# Shaping a nanobody against a NIPSNAP family protein

The starting design is a nanobody that lays its CDR3 loop between the helices and strands of its target, a NIPSNAP family protein from Chloroflexota. All structures and binding outcomes here come from computation, not measurement.

Target sequence: MICFYSNQRKVNVIYELRIYECFAGKLSNLHDRFANHTMKLFEKQGITNIGYWVTDVGPNSNELTYILGFKDAAHRTKSWENFRNDPEWQKVFEESHADGIIVKNVRNQILIPTPYSPVK

Starting nanobody: QVQLVESGGGLVQAGGSLRLSCAASGYTDSIFAMGWFRQAPGKEREGVAAMIIRRDTALYADSVKGRFTISRDKGKNTVYLQMDSLKPEDTATYYCAAQLVSLDLRPSLQWGQGTQVTVSS

Folding the sequences together gives this model.
């Protein structure tokens, strides 16, 4: 008899790695937006904050790296839709550009944990 | 997809003026901001001026405030950069840029081909 319960739990949760690359002198503006507004607004929309990092050693020090958690792909799609349409976020986003355009580019990956990952 | 067409570059004496224009076409509903960056040889590309499209908010680098004016043609996705009191240090390739924001909130820049501005002393 084959036991199915352990295999099902490995597939449901997904993570999104996001890397924001900023223009010179603009990373602090991005940090202020995230620390004061964005992280709370993610939680408001059911998006889980996993972690936030800066590059200490690497090819680019002018970037923010973070990971979000979602229940599944459908939850991710709906959560971004709700977040994008949130008037509170829209105001924050516009106001964060008071000193000009801050973000050059955002790269992402959608990740599924390995069976041995401490974060599942 | 957004395409940007620039015009207006050239050679000018110090103290002179030039006017750049940039027209956007394609899926322009995703454009959050439009503006210009510049790059001199051996230097990083730097922001010059930008306009937040929805609010007509103009933003300027400190080095060009009071000399450059960004404006746009309402009803068209065209922005203009009036450059007055030009200095030799304004010499660079000027790139039009459109800041796009995807549905999953990934800002990116679409770039024009660039136009040369040369200010002789």
């Amino acid at each position: 008899m084959i036991c199915f319960y352990s295999n099902q739990r490995k597939v449901n949760v997904i993570y999104e790695l996001r890397i924001y690359e900023c223009f010179a002198g603009k990373l602090s503006n991005l940090h202020d937006r995230f620390a004061n507004h964005t992280m709370k607004l993610f939680e408001k929309q059911g998006i889980t904050n996993i972690g936030y990092w800066v590059t200490d050693v690497g090819p680019n020090s002018n970037e923010l790296t973070y990971i979000l958690g979602f229940k599944d792909a459908a939850h991710r799609t709906k959560s971004w839709e709700n977040f994008r349409n949130d008037p509170e976020w829209q105001k924050v986003f516009e106001e964060s550009h008071a000193d000009g355009i801050i973000v050059k580019n955002v790269r992402n990956q959608i990740l599924i944990p390995t069976p041995y990952s401490p974060v599942k | 997809q957004v395409q940007l067409v620039e015009s207006g570059g050239g050679l000018v004496q110090a103290g002179g003026s030039l006017r750049l224009s940039c027209a956007a076409s394609g899926y322009t509903d995703s454009i959050f901001a439009m503006g210009w960056f510049r790059q001199a040889p051996g230097k990083e590309r730097e922001g010059v001026a930008a306009m937040i499209i929805r609010r007509d908010t103009a933003l300027y680098a400190d080095s060009v405030k009071g000399r450059f004016t960004i404006s746009r043609d309402k009803g068209k996705n065209t922005v203009y950069l009036q450059m007055d009191s030009l200095k030799p240090e304004d010499t660079a390739t000027y790139y039009c840029a459109a800041q796009l924001v995807s549905l999953d909130l990934r800002p990116s820049l679409q770039w024009g081909q660039g136009t040369q501005v040369t200010v002789s002393s």

Numbering runs sequentially along each chain rather than by an antibody scheme, and residues are the nanobody's unless marked as the target's. In CDR3, Leu105 sits among aromatic target side chains, Asp104 pairs with target Arg76, and the backbone of Pro107 bonds to a target strand. CDR1 and CDR2 meet the helix carrying target Phe93, Glu94 and His97.

Each step alters the incumbent, the best design so far. Changes carry forward only when a variant replaces it.

## The CDR3 loop and its neighbours

Step 1. Leu105 rests against target Trp80, Phe83, Arg84 and Trp89, and Leu109 against target Phe23. Does L105G with L109W help or hurt?

Result: It hurts predicted binding badly, and no reliable pose emerges. Glycine probably leaves the aromatic pocket empty, though the two changes cannot be separated.

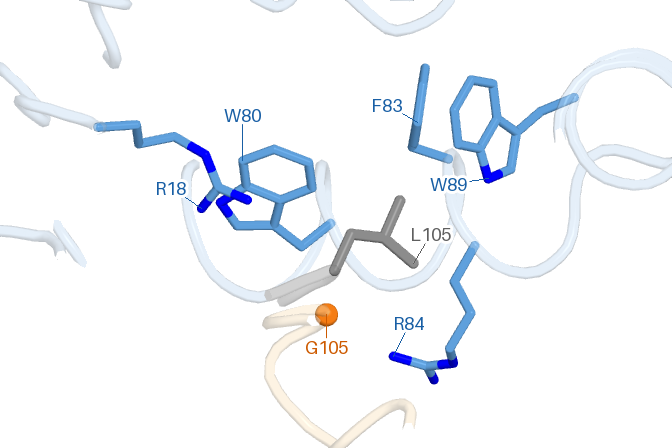
L105G is overlaid on the earlier pose, with the old side chain gray, the new residue orange, and target Arg18, Trp80, Phe83, Arg84 and Trp89 blue. Each close-up shows one of several predicted models, with close polar atoms joined by dashes; the text follows the consensus of the predictions, so the two can differ.

Step 2. Arg106 lies on target Val106 and Asn108, close to the similarly charged target Arg18, while Leu109 touches target Phe23. Does binding get worse or better with R106G and L109W?

Result: Much worse, most likely. The nanobody's placement is too uncertain to read contacts from. Glycine may loosen the loop where it meets the strand.

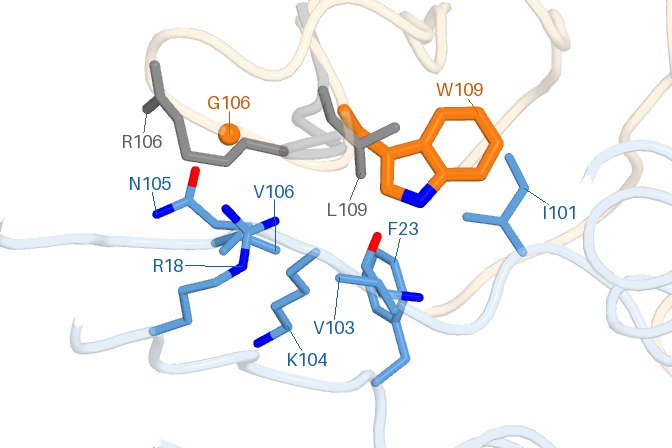
R106G and L109W are overlaid on the earlier pose near target Arg18, Phe23 and Val106.

Step 3. Phe32 covers target Phe93, Glu94 and His97, and Arg106 lies along the strand. Is F32N with R106L an upgrade over the incumbent?

Result: No, it is a predicted downgrade. Leu106 still touches target Val106 and Asn108, but Asn32 only grazes target Phe93. Losing an aromatic ring from the helix plausibly contributes.

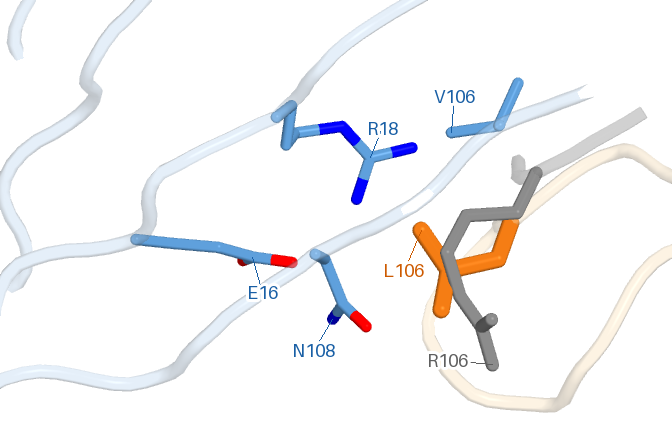
R106L appears with target Glu16, Arg18, Val106 and Asn108.

Step 4. Arg55 forms a salt bridge with target Glu94, and Arg106 contacts target Val106 and Asn108. Would dropping the variant with R55N and R106H mean missing a better binder?

Result: No, predicted binding declines sharply. Without a dependable pose, contacts cannot explain why.

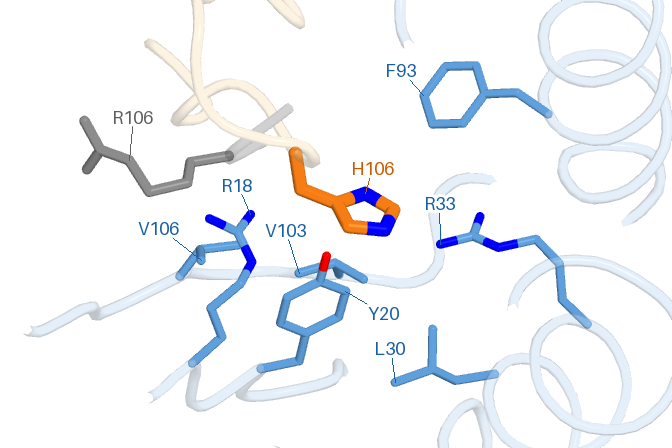
R106H is shown with target residues including Arg18, Tyr20 and Val106.

Step 5. Gln99 hydrogen-bonds to target His97 and touches target Ile101, while Asp104 meets target Arg18, Arg76 and Trp80. Does Q99Y with D104Y help or hurt?

Result: It hurts greatly in the prediction, leaving no trustworthy pose. Tyrosine cannot reproduce the aspartate's salt bridge and may be too bulky there.

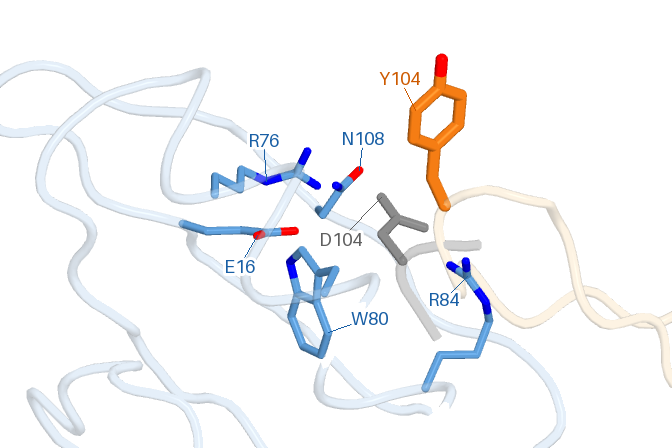
D104Y is overlaid on the earlier pose near target Glu16, Arg76 and Trp80.

Step 6. Gln99 meets target His97 and Ile101, and Pro107 rests on target Val103 and Val106. Does binding get worse or better with Q99F and P107A?

Result: Much better, most likely, and both changes enter the incumbent. Phe99 nestles against target Phe23 and Ile101, while Ala107 keeps the backbone bond to target Val106. Arg106 also no longer sits close to target Arg18. A nonpolar ring probably suits this greasy patch, and alanine may let the loop relax, but neither change is tested alone.

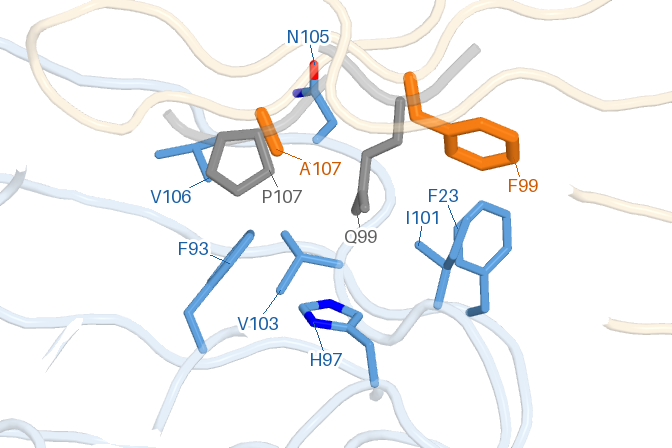
Q99F and P107A appear with target Phe23, His97, Ile101, Val103 and Val106.

## The strand edge and the patch around target Phe23

Step 7. Arg106 still touches target Val106 and Asn108, and Leu109 now meets target Phe23 and Lys104. Is R106G with L109W an upgrade over this incumbent?

Result: No, it is a steep computed downgrade. Trp109 adds contact with target Ile101 and a hydrogen bond to the backbone of target Val103. However, Gly106 scarcely reaches the strand and the pose shifts, suggesting that the missing arginine outweighs those gains.

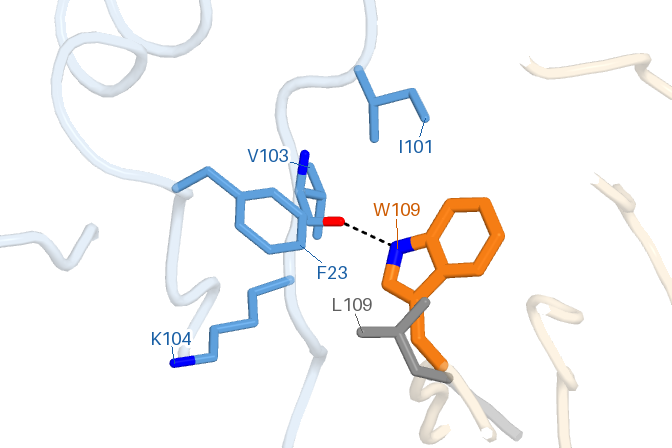
L109W is shown with target Phe23, Ile101, Val103 and Lys104.

Step 8. Ala33 only brushes target Ile101, and Leu109 touches target Phe23 and Lys104. Would dropping the variant with A33I and L109W mean missing a better binder?

Result: Yes, it is predicted to bind better and becomes the incumbent. Ile33 reaches target Phe93, His97 and Ile101, and Trp109 makes the same contacts as in step 7. Both larger side chains plausibly fill spare hydrophobic space, although their shares are unknown. Since tryptophan is accommodated here, suspicion for its earlier losses falls on the accompanying glycines.

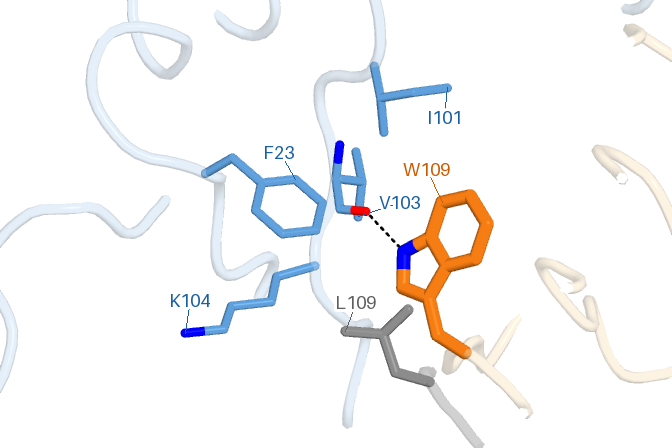
L109W appears beside target Phe23, Ile101, Val103 and Lys104.

Step 9. Arg106 now rests on target Asn108, and Ala107 on target Val106. Does R106M with A107H help or hurt?

Result: It hurts modelled binding severely. Met106 touches target Val106 and Arg107, while His107 keeps the strand bond and adds a hydrogen bond to target Arg18. Val101 and Ser102, however, lose their backbone bonds to target Arg84, so the new contacts may come at the price of a distorted loop.

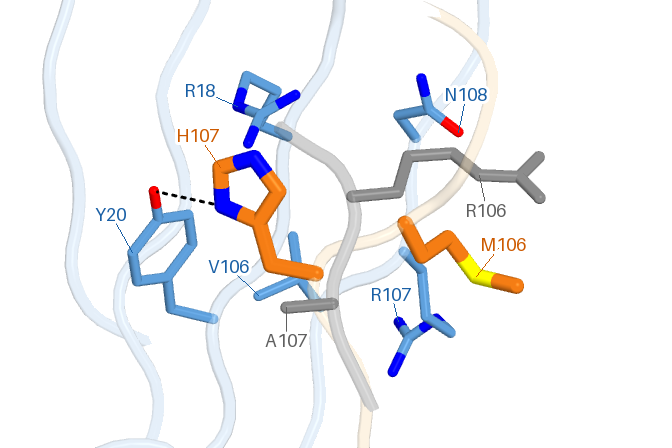
R106M and A107H appear with target Arg18, Tyr20, Val106, Arg107 and Asn108.

## Around target Arg76 and Arg84

Step 10. The backbone of Val101 bonds to target Arg84. Asp104 forms a salt bridge with target Arg76, touches target Trp80 and hydrogen-bonds to target Arg18 and Asn108. Does binding get worse or better with V101Q and D104W?

Result: Far worse, most likely. Gln101 hardly reaches target Arg84, and Trp104 makes just a backbone bond to target Asn108. A large neutral ring seems a poor substitute in this polar network.

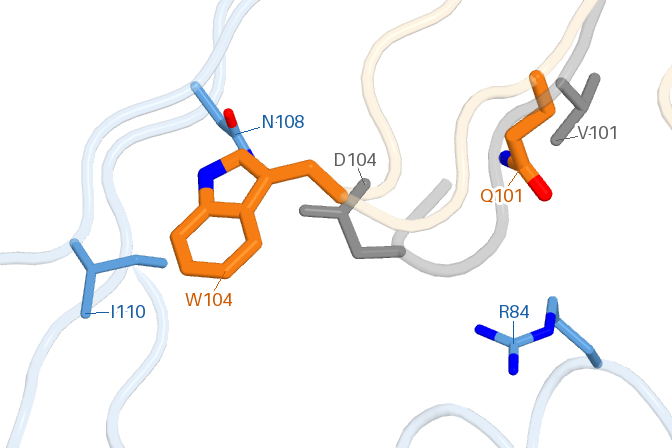
D104W and V101Q appear near target Arg84, Asn108 and Ile110, with the old binder overlaid on the new pose.

Step 11. Ser30 skims target Arg84, while Asp104 holds its network around target Arg76. Is S30F with D104S an upgrade?

Result: No, the prediction is a downgrade. Phe30 leans on target Arg84, but Ser104 has only a backbone bond to target Asn108. A small residue loses the network too, which suggests that bulk is not the only issue at 104.

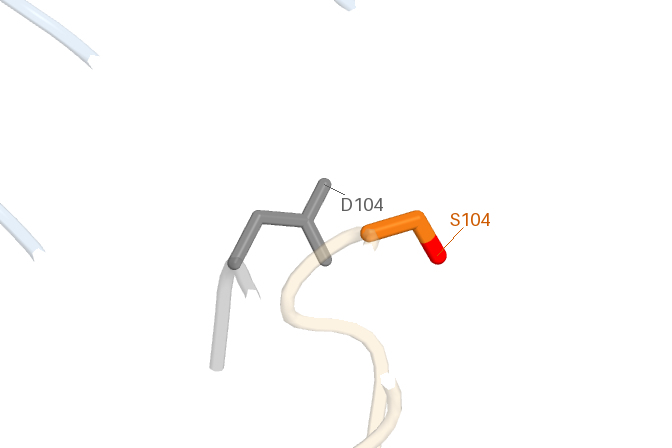
D104S is shown with the old binder overlaid on the new pose and no target residue near enough to draw.

Step 12. Val101 and Ala107 bond through their backbones to target Arg84 and Val106, respectively. Would dropping the variant with V101E and A107L mean missing a better binder?

Result: No, binding is expected to decline. Glu101 gains a salt bridge with target Arg84, and Leu107 keeps the strand contacts. Yet Ser102 loses its bond to target Arg84 and Phe99 leaves target Phe93, a rearrangement that may cost more than the charge pair returns.

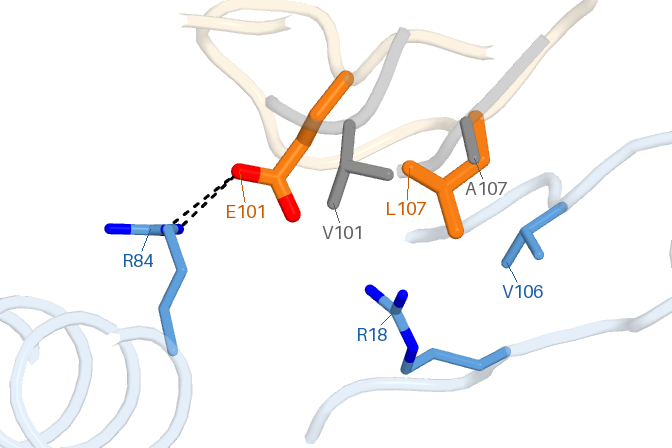
V101E and A107L appear with target Arg18, Arg84 and Val106.

## The aromatic pocket and the helical face

Step 13. Asp29 makes a salt bridge and a backbone bond with target Arg84, and Leu105 fills the aromatic pocket. Does D29G with L105M help or hurt?

Result: Neither, by prediction, so the incumbent stays. Gly29 has no lasting contact. Met105 retains target Arg18, Trp80 and Arg84 but loses target Phe83 and Trp89. The Asp29 bridge appears dispensable, and a flexible hydrophobic chain may be an adequate stand-in for leucine.

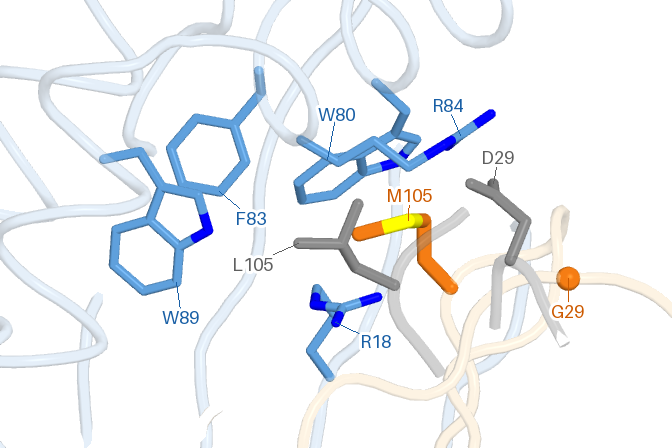
L105M and D29G appear with target Arg18, Trp80, Phe83, Arg84 and Trp89.

Step 14. Arg55 lies along target Gln90, Lys91 and Glu94, and Leu105 occupies its pocket. Does binding get worse or better with R55Y and L105F?

Result: Much worse, most likely. Tyr55 touches target Gln90 and bonds to the backbone of target Arg84. Phe105 meets target Arg76, Trp80 and Arg84, while Ile33 comes off target His97 and Ile101. A rigid ring may fit the pocket less readily than methionine, though Tyr55 could also disturb the fit.

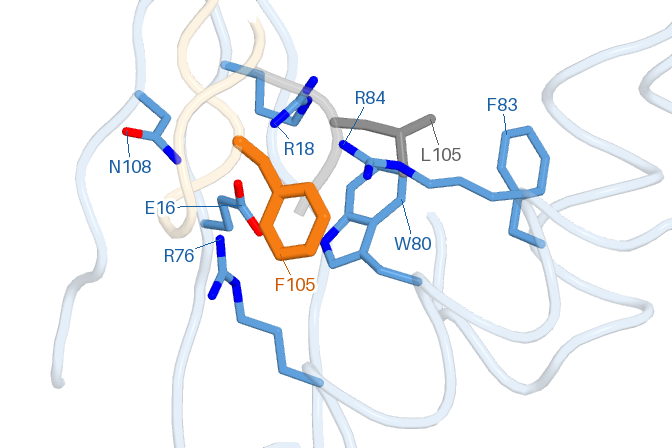
L105F is shown with target residues including Arg76, Trp80, Phe83 and Arg84.

Step 15. Val101 bonds to target Arg84, and Asp104 links target Arg18, Arg76 and Asn108. Is V101P with D104E an upgrade?

Result: No, it is a large predicted downgrade. Pro101 makes no stable contact. Glu104 keeps the salt bridge with target Arg76 but loses target Arg18 and Trp80. Charge alone may be insufficient, or proline may bend the loop unfavorably.

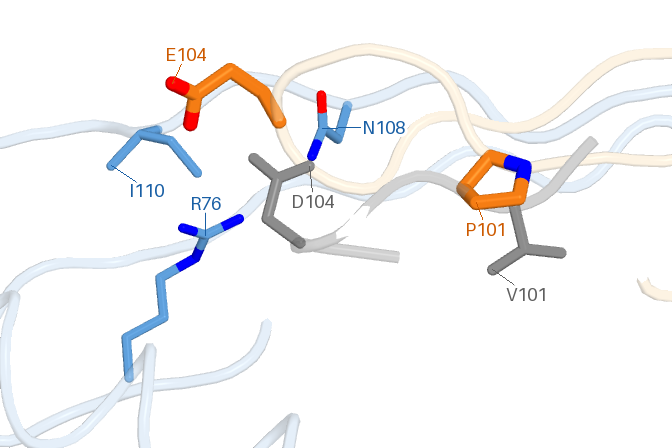
D104E and V101P appear near target Arg76, Asn108 and Ile110, with the old binder overlaid on the new pose.

Step 16. Arg55 pairs with target Glu94, while Leu103 only skirts target Trp80, Glu81 and Arg84. Would dropping the variant with R55E and L103I mean missing a better binder?

Result: No, predicted binding is about the same, and the incumbent stays. Ile103 remains peripheral, and Glu55 touches target Glu94 despite their matching charges. That salt bridge therefore seems to matter little, and its loss is unlikely to explain steps 4 and 14.

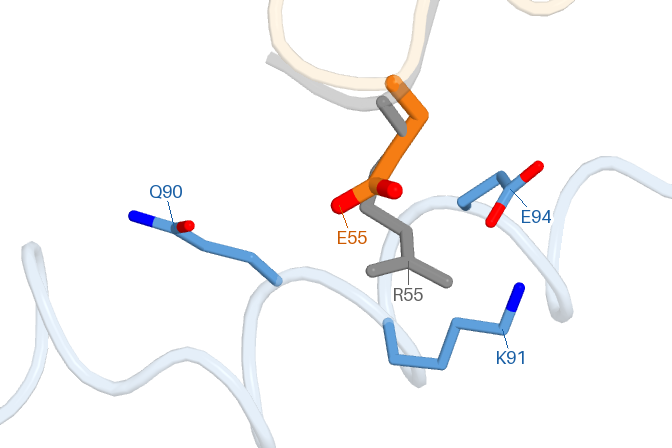
R55E appears with target Gln90, Lys91 and Glu94.

## The whole interface

The best design is the incumbent from step 8, carrying A33I, Q99F, P107A and L109W. It is predicted to bind far better than the start, with a confidently modelled interface.

Final nanobody: QVQLVESGGGLVQAGGSLRLSCAASGYTDSIFIMGWFRQAPGKEREGVAAMIIRRDTALYADSVKGRFTISRDKGKNTVYLQMDSLKPEDTATYYCAAFLVSLDLRASWQWGQGTQVTVSS

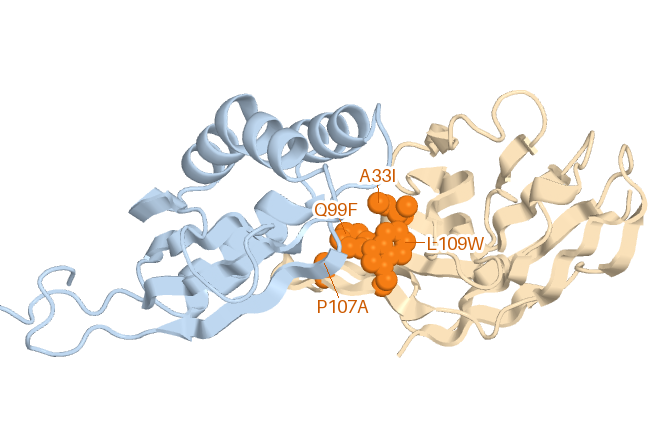
The final complex shows the target in pale blue and the nanobody in pale orange, with side chains that differ from the start as orange spheres.

What does this target want from a binder? Because the changes come in pairs, preferences at single positions are inferences. The predictions favor broad hydrophobic coverage: Ile33 on target Phe93, His97 and Ile101; Phe99, which ends up on target Phe93 and Val103; and Trp109 on target Phe23, Ile101 and Lys104.

Within CDR3, they favor a short acidic residue at 104 beside target Arg76, leucine or perhaps methionine at 105 in the aromatic pocket, and a small alanine at 107 along the strand. They also favor keeping Val101 and Arg106, since every variant replacing either fares worse. Positions 29, 55 and 103 tolerate at least some change.

The predictions argue against glycine at 105 or 106, rings at 104 or 105, bulk at 107, and new side-chain contacts that cost the loop its backbone bonds to target Arg84.